Target, a NIPSNAP family protein from Micromonosporaceae: MITCVVHYVIDPAQIEAFERFAREWMRLVAKHGGVHHGYFLPAEGASDRAEALFSFESLAAYERYRTRFGNDPEFVAADQIREDSGCVLRYERTFMRPFLPST

Starting nanobody (VHH), numbered sequentially: QVQLVESGGGLVQPGGSLRLSCAASGFTLSKYWMSWVRQAPGEGFEWVSSILPNGETVDGDSAKGRFTTSRDDAKNTLYLQMSNLQPEDTGVYYCATLSPSGPHDGYDSWGQGTQVTVSS

Folding the sequences together gives this model.
Amino acid sequence: MITCVVHYVIDPAQIEAFERFAREWMRLVAKHGGVHHGYFLPAEGASDRAEALFSFESLAAYERYRTRFGNDPEFVAADQIREDSGCVLRYERTFMRPFLPST
Amino acid sequence: QVQLVESGGGLVQPGGSLRLSCAASGFTLSKYWMSWVRQAPGEGFEWVSSILPNGETVDGDSAKGRFTTSRDDAKNTLYLQMSNLQPEDTGVYYCATLSPSGPHDGYDSWGQGTQVTVSS
């Protein structure tokens, strides 16, 4: 299992648009075989940082997911929320190996 | 300005070989996750193979045992060595990149593609 960790710098004035973008993105990751662990939004402290985590079985599975951006118009529509609002100022992703608590 | 230019496609017979090239400009290719993606006529995109900045390759099902992705850092060029080509490998082959700083999970840049046709 591999986890994509996304570090956002957001425009705090556009938080509602960011939430709409995040809601669609969580649904679309799940639609295409990922497990989205959620978005973590500013509460106390810095107003412009957010985090998101989602996982796939492997880097190969992530590549198959990425290829579907060109094949699913719902990704284009969801990304339009981000583009129209300017809610994301910077976006950085890192792939990490999950080490999760036992259930 | 980021550009990716694929070349090396052509007509080959079943069992034949080709080497595709992807010349990159405007960025250092070895710093990015680079992928080969193909599209058969009337089909969606299919991921073929990728190379990571550390040089590790990740192969799709269609590439295993037949295709090898490599790069030449001095020439800023990505390669796909294809062997034992079959008619189902026919399509347009693209090189594409994912920037760590890109705005979404899709590919940030694509080349124009190069046509590979496998027929007798």

All structures and effects on binding described here were computed, not measured.

## Variant 1: S101H, H104G

Versus the starting nanobody, the first parent, this CDR3 variant was predicted to bind about equally well. Binder H101 packed on target E92, whereas serine had only grazed Y91. Removing the H104 ring cost packing on target W25, F69 and D79, but the glycine backbone hydrogen-bonded to Y91 as well as R93. Gains and losses may have cancelled, and neither replacement was kept.

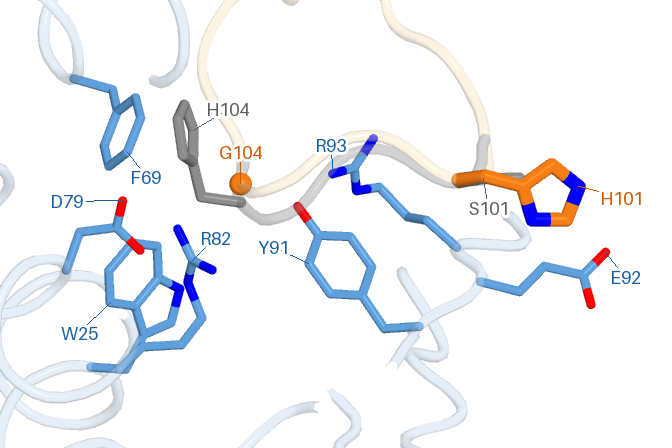
H104G and S101H, with old side chains in gray, new ones in orange and target residues, including W25, F69, E92 and R93, in blue. The close-ups each come from a single predicted structure, whose polar contacts are dashed; a bond that most other predictions lack is treated as absent in the text.

## Variant 2: L98Q

In the model, L98Q in CDR3 made the binder stickier toward the target. Leucine had packed on target R66 and R93. Glutamine packed on Y91 and R93 and added a hydrogen bond to R93, while binder W47 gained packing on target T67. A polar amide probably suited this arginine-lined spot better than a hydrocarbon. This variant became the parent.

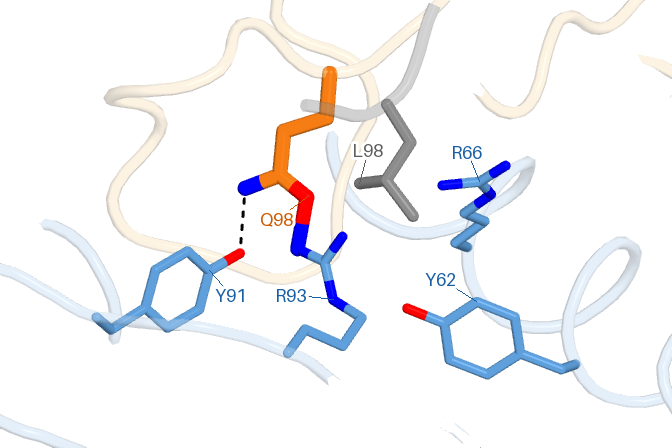
L98Q with target Y62, R66, Y91 and R93.

## Variant 3: G102S

Once G102S was in CDR3, predicted affinity was essentially unchanged. Glycine had brushed target Y91, and serine made only glancing contact with Y91 and R93. The hydroxyl found no steady partner, and the parent was retained.

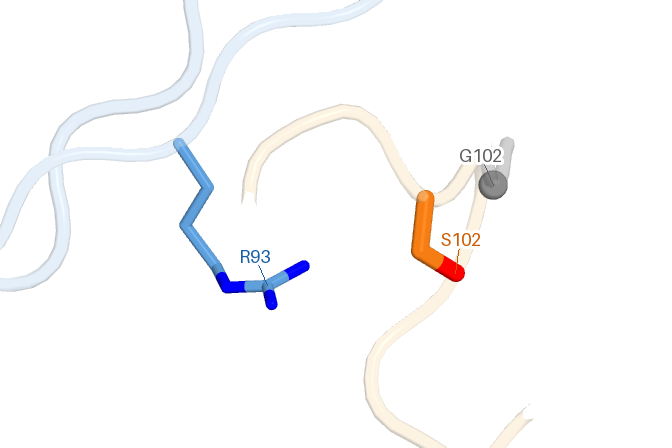
G102S with target R93.

## Variant 4: V58L, G106F

Compared with the parent, this variant was the stronger predicted binder. In CDR3, G106 had scarcely reached the target, whereas phenylalanine lay against helical residues R66, T67, F69 and G70. In CDR2, binder L58 kept valine's packing on target L59 but not on A60. Binder Y107 lost its contacts with target T67. The aromatic ring covering more of the helix was the likelier source of the gain, though the replacements were not tested separately. Both were carried forward.

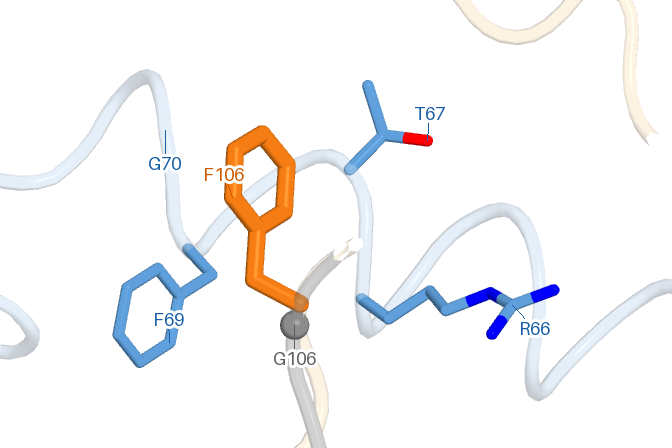
G106F with target R66, T67, F69 and G70.

## Variant 5: H104G

On its own, H104G left the modelled binder less sticky. The histidine's packing on target W25, F69 and D79 gave way to a backbone hydrogen bond with Y91. Binder F45 also lost packing on target G70, and binder D105 on target Y62. In this version of the loop, the new bond apparently did not repay those losses. The parent stayed.

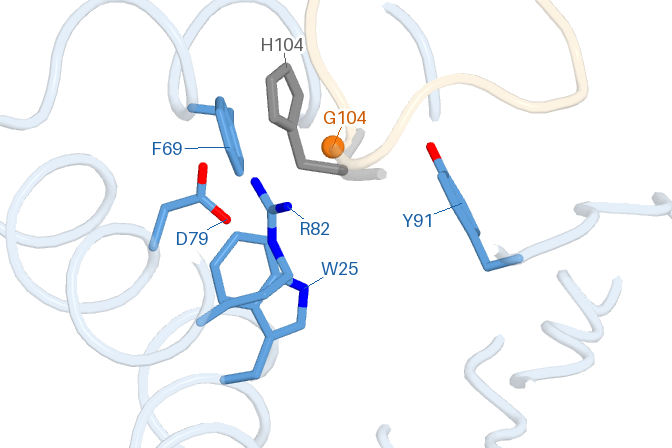
H104G with target W25, F69, D79, R82 and Y91.

## Variant 6: L58F

With L58F in CDR2, computed affinity stayed about the same. Phenylalanine extended the packing from target L59 to A60 and E63, and binder W33 and L52 picked up target R66 and L59, respectively. The added contacts brought no evident benefit, so leucine remained.

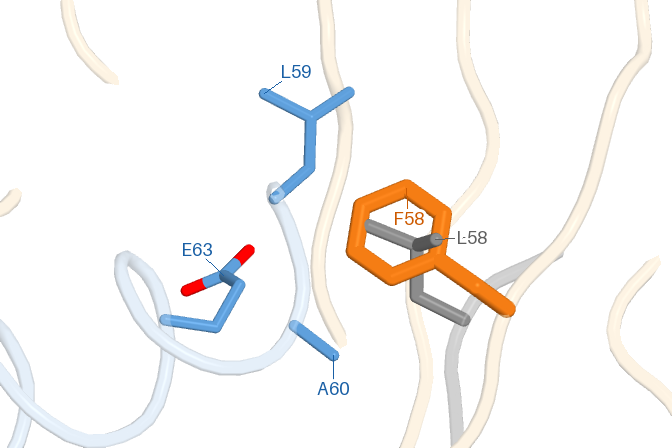
L58F with target L59, A60 and E63.

## Variant 7: G102L, Y107G

Against the parent, this CDR3 variant was predicted to be a far weaker binder. Y107 had hydrogen-bonded to target E63 and packed on R66; glycine merely grazed R66, and L102 found no steady contact. Binder H104 and D105 both lost interactions with target W25, although binder D108 gained a salt bridge to R93. The tyrosine may have braced the loop, but the leucine could also have disturbed it. Both replacements were dropped.

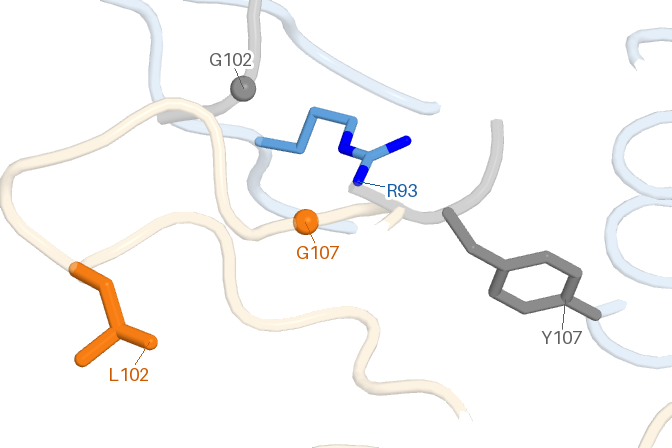
Y107G and G102L near target R93, with the old binder laid onto the new pose.

## Variant 8: S99P, P103S

Together, these CDR3 replacements reduced the binder's predicted stickiness. Position 99 barely met target R93 with either residue, while S103 traded proline's packing on R82 for a backbone hydrogen bond. Binder residues 98, 102 and 104 gained hydrogen bonds to target Y91, but H104 and D105 lost interactions with W25. Moving a rigid proline probably reshaped the loop at the expense of the W25 contacts. Neither was kept.

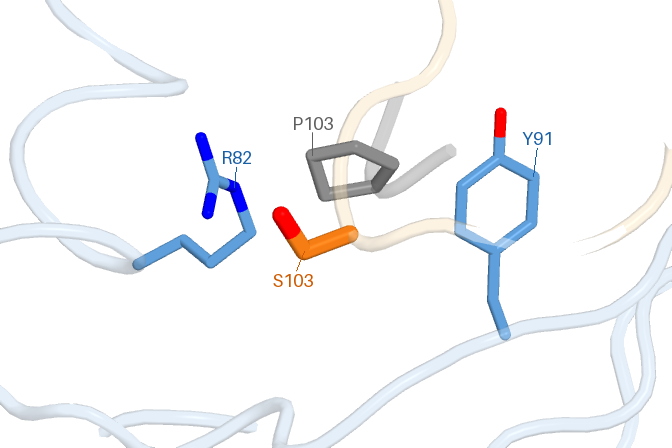
P103S with target R82 and Y91.

## Variant 9: S99T, F106I

After these replacements entered CDR3, predicted affinity fell. T99, like serine, hardly touched the target. I106 left target R66, T67 and G70 and packed on W25, F69 and D79, the patch used by binder H104, which lost F69 and D79. Binder Q98 also stopped packing on target R93. Isoleucine may have competed with the histidine while leaving the helix less covered. The parent was retained.

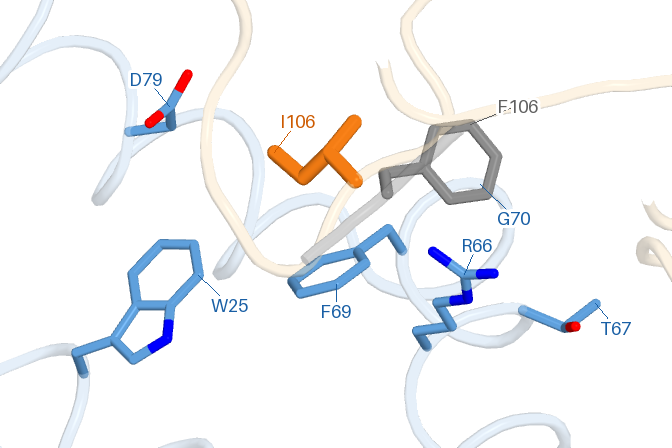
F106I with target W25, R66, T67, F69, G70 and D79.

## Variant 10: S30G, S101R, G102S, H104G

Relative to the parent, this variant was expected to bind more strongly. Position 30 in CDR1 had no steady contact before or after, and R101 only skimmed target Y91 and E92. The backbones of S102 and G104 both hydrogen-bonded to target R93, while the histidine's packing was lost.

G102S alone had been neutral in an earlier parent, and H104G alone unfavorable in this one. The combination perhaps let CDR3 settle against the target strand, but no single replacement could be credited. All four were carried forward.

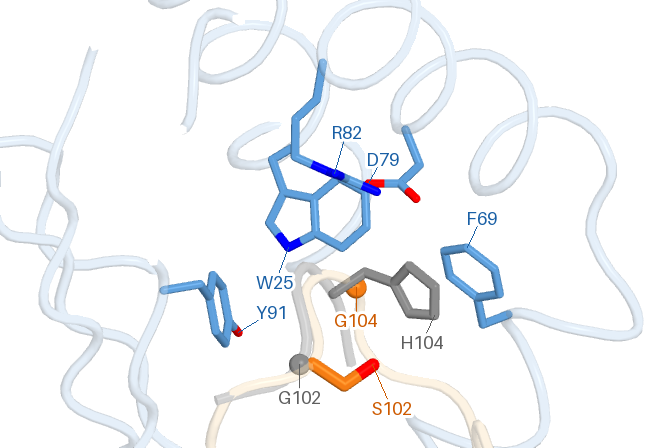
H104G and G102S with target W25, F69, D79, R82 and Y91.

## Variant 11: T28I, P100Y

In the prediction, this pair made the binder neither more nor less sticky. Position 28 in CDR1 stayed clear of the target. In CDR3, Y100 preserved proline's backbone-to-backbone hydrogen bond with target R93, an interaction that does not directly involve the side chain. The parent stayed.

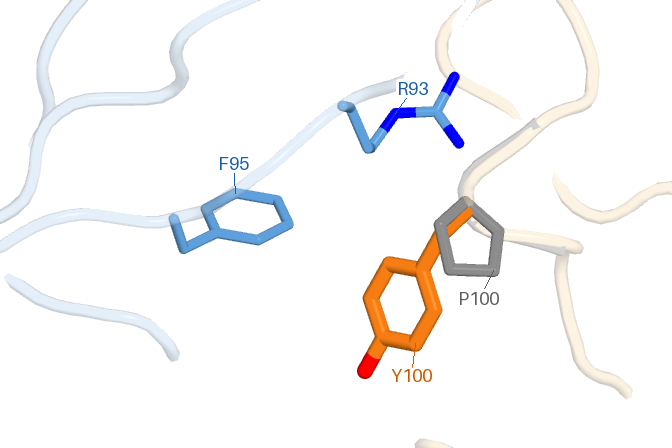
P100Y with target R93 and F95.

## Variant 12: S35R, Q98E, F106S, Y107Q

Once these replacements were in, computed affinity was far lower. In CDR1, R35 turned serine's hydrogen bond with target E63 into a salt bridge, but put positive charge near R66. E98 formed salt bridges with R66 and R93. S106 and Q107 gave up the aromatic packing on R66, with S106 hydrogen-bonding to R82 instead. The pose shifted, and binder S99 and P100 lost their backbone bonds to R93. Charge pairing apparently could not make up for the disrupted fit, and nothing was kept.

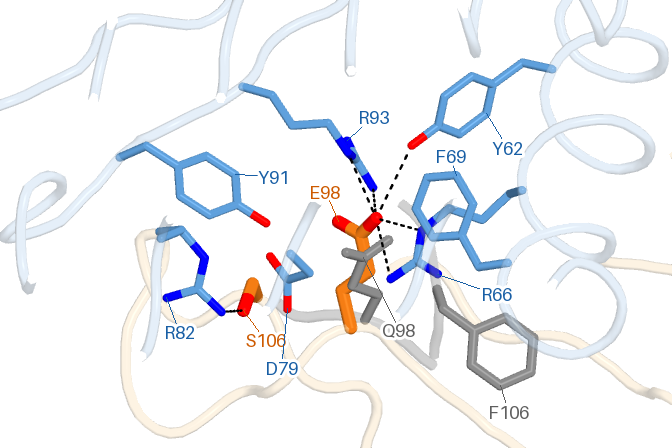
Q98E and F106S with target residues including Y62, R66, R82 and R93.

## Variant 13: W33H, N54S, Q98Y, S102F

Versus the parent, this variant was a much weaker binder in the model. In CDR1, H33 held on to target E63 but lost tryptophan's packing on L59, Y62 and F95. Y98 packed on R66 and F95 without glutamine's hydrogen bonds to R66 and R93. F102 lost the backbone bond to R93, and position 54 in CDR2 remained out of contact. Reduced hydrophobic cover and lost arginine bonds plausibly both contributed. The variant was discarded.

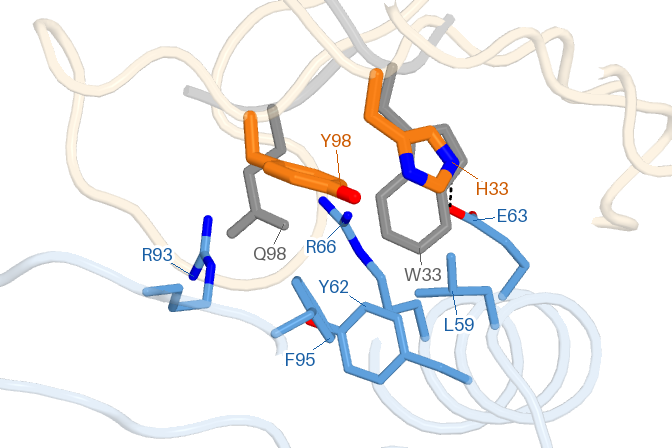
Q98Y and W33H with target L59, Y62, E63, R66, R93 and F95.

## Variant 14: P103G, Y107G

These CDR3 replacements rendered the modelled binder far less sticky. P103 had packed on target R82 and Y91, and Y107 had engaged E63 and R66; neither glycine made steady contact. Binder S99 and P100 also lost their backbone bonds to target R93. Besides removing packing surface, the glycines probably loosened the loop. The parent was retained.

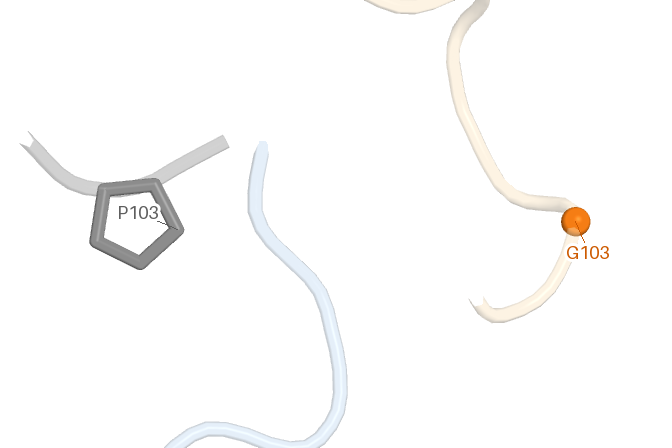
P103G, with the old binder laid onto the new pose and no target residue close enough to draw.

## Variant 15: D105R

With D105R in CDR3, predicted affinity dropped sharply. Aspartate had hydrogen-bonded to target W25, Y62 and Y65 and packed among those rings and F54. Arginine made only a backbone bond to R66, and binder Q98, S99 and S102 lost contacts with target R93. A short carboxylate suited this pocket of hydrogen-bond donors; the long, positive arginine presumably matched neither its shape nor its chemistry. Aspartate stayed.

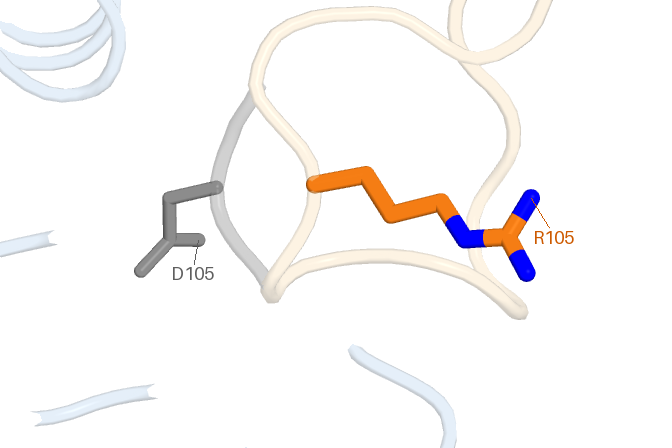
D105R, with the old binder laid onto the new pose and no target residue near enough to show.

## Variant 16: W33F, S35K, P100T, F106L

Compared with the parent, this variant was predicted to bind much more weakly. F33 kept packing on target L59 and F95 but lost Y62 and E63; phenylalanine lacks tryptophan's hydrogen-bonding NH. K35, like arginine earlier, paired with E63 while sitting near the like-charged R66. T100 lost the backbone bond to R93, and L106 swapped packing on R66 and G70 for F69 and a backbone bond to R66. The damage could not be assigned to one replacement, and none was kept.

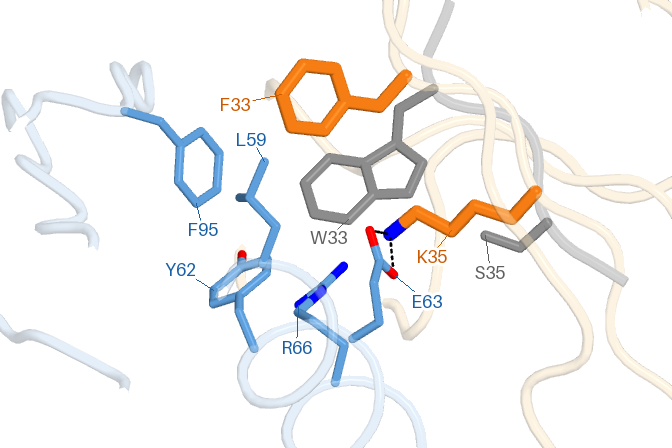
W33F and S35K with target L59, Y62, E63, R66 and F95.

## The final design

Variant 10 was the best overall, predicted to bind far better than the start and with a confidently modelled interface. It carried S30G, V58L, L98Q, S101R, G102S, H104G and G106F.

Final sequence: QVQLVESGGGLVQPGGSLRLSCAASGFTLGKYWMSWVRQAPGEGFEWVSSILPNGETLDGDSAKGRFTTSRDDAKNTLYLQMSNLQPEDTGVYYCATQSPRSPGDFYDSWGQGTQVTVSS

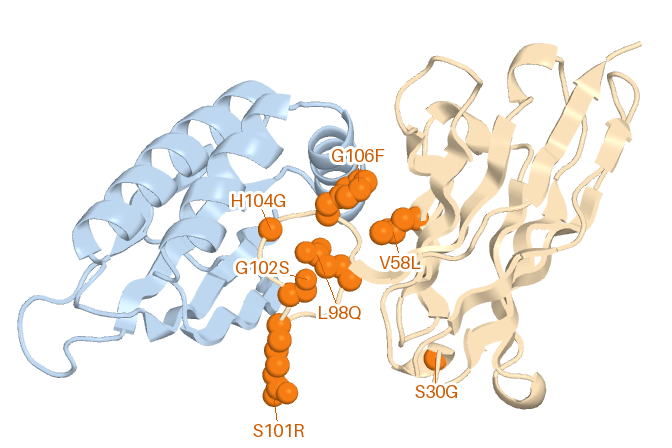
The final complex, with the target in pale blue, the binder in pale orange and side chains that differ from the start as orange spheres.

## What the predictions favored

On the target's helical face, the predictions favored aromatic cover and neutral hydrogen-bond donors. Binder W33 covered target L59, Y62 and F95, and joined S35, W47, S50 and Y107 in bonding to E63. Binder F106 and Y107 packed on target R66. Leucine or phenylalanine served equally at binder position 58.

Along the target strand, they favored a CDR3 that offered its backbone to R93 at positions 99, 100, 102 and 104, with P103 resting on target R82 and Y91. The clearest single-position preferences were glutamine over leucine at binder 98, between target R66 and R93, and aspartate over arginine at binder 105, in the pocket of W25, F54, Y62 and Y65.

Arginine at binder 105 was the clearest thing to avoid. Positive charge at 35, smaller residues at 33, 106 or 107, bulky ones at 102 and loss of P103 also accompanied weaker predicted binding, though only in combinations. Glycine at 104 depended on its neighbors, and extra contacts or salt bridges did not by themselves signal a better design.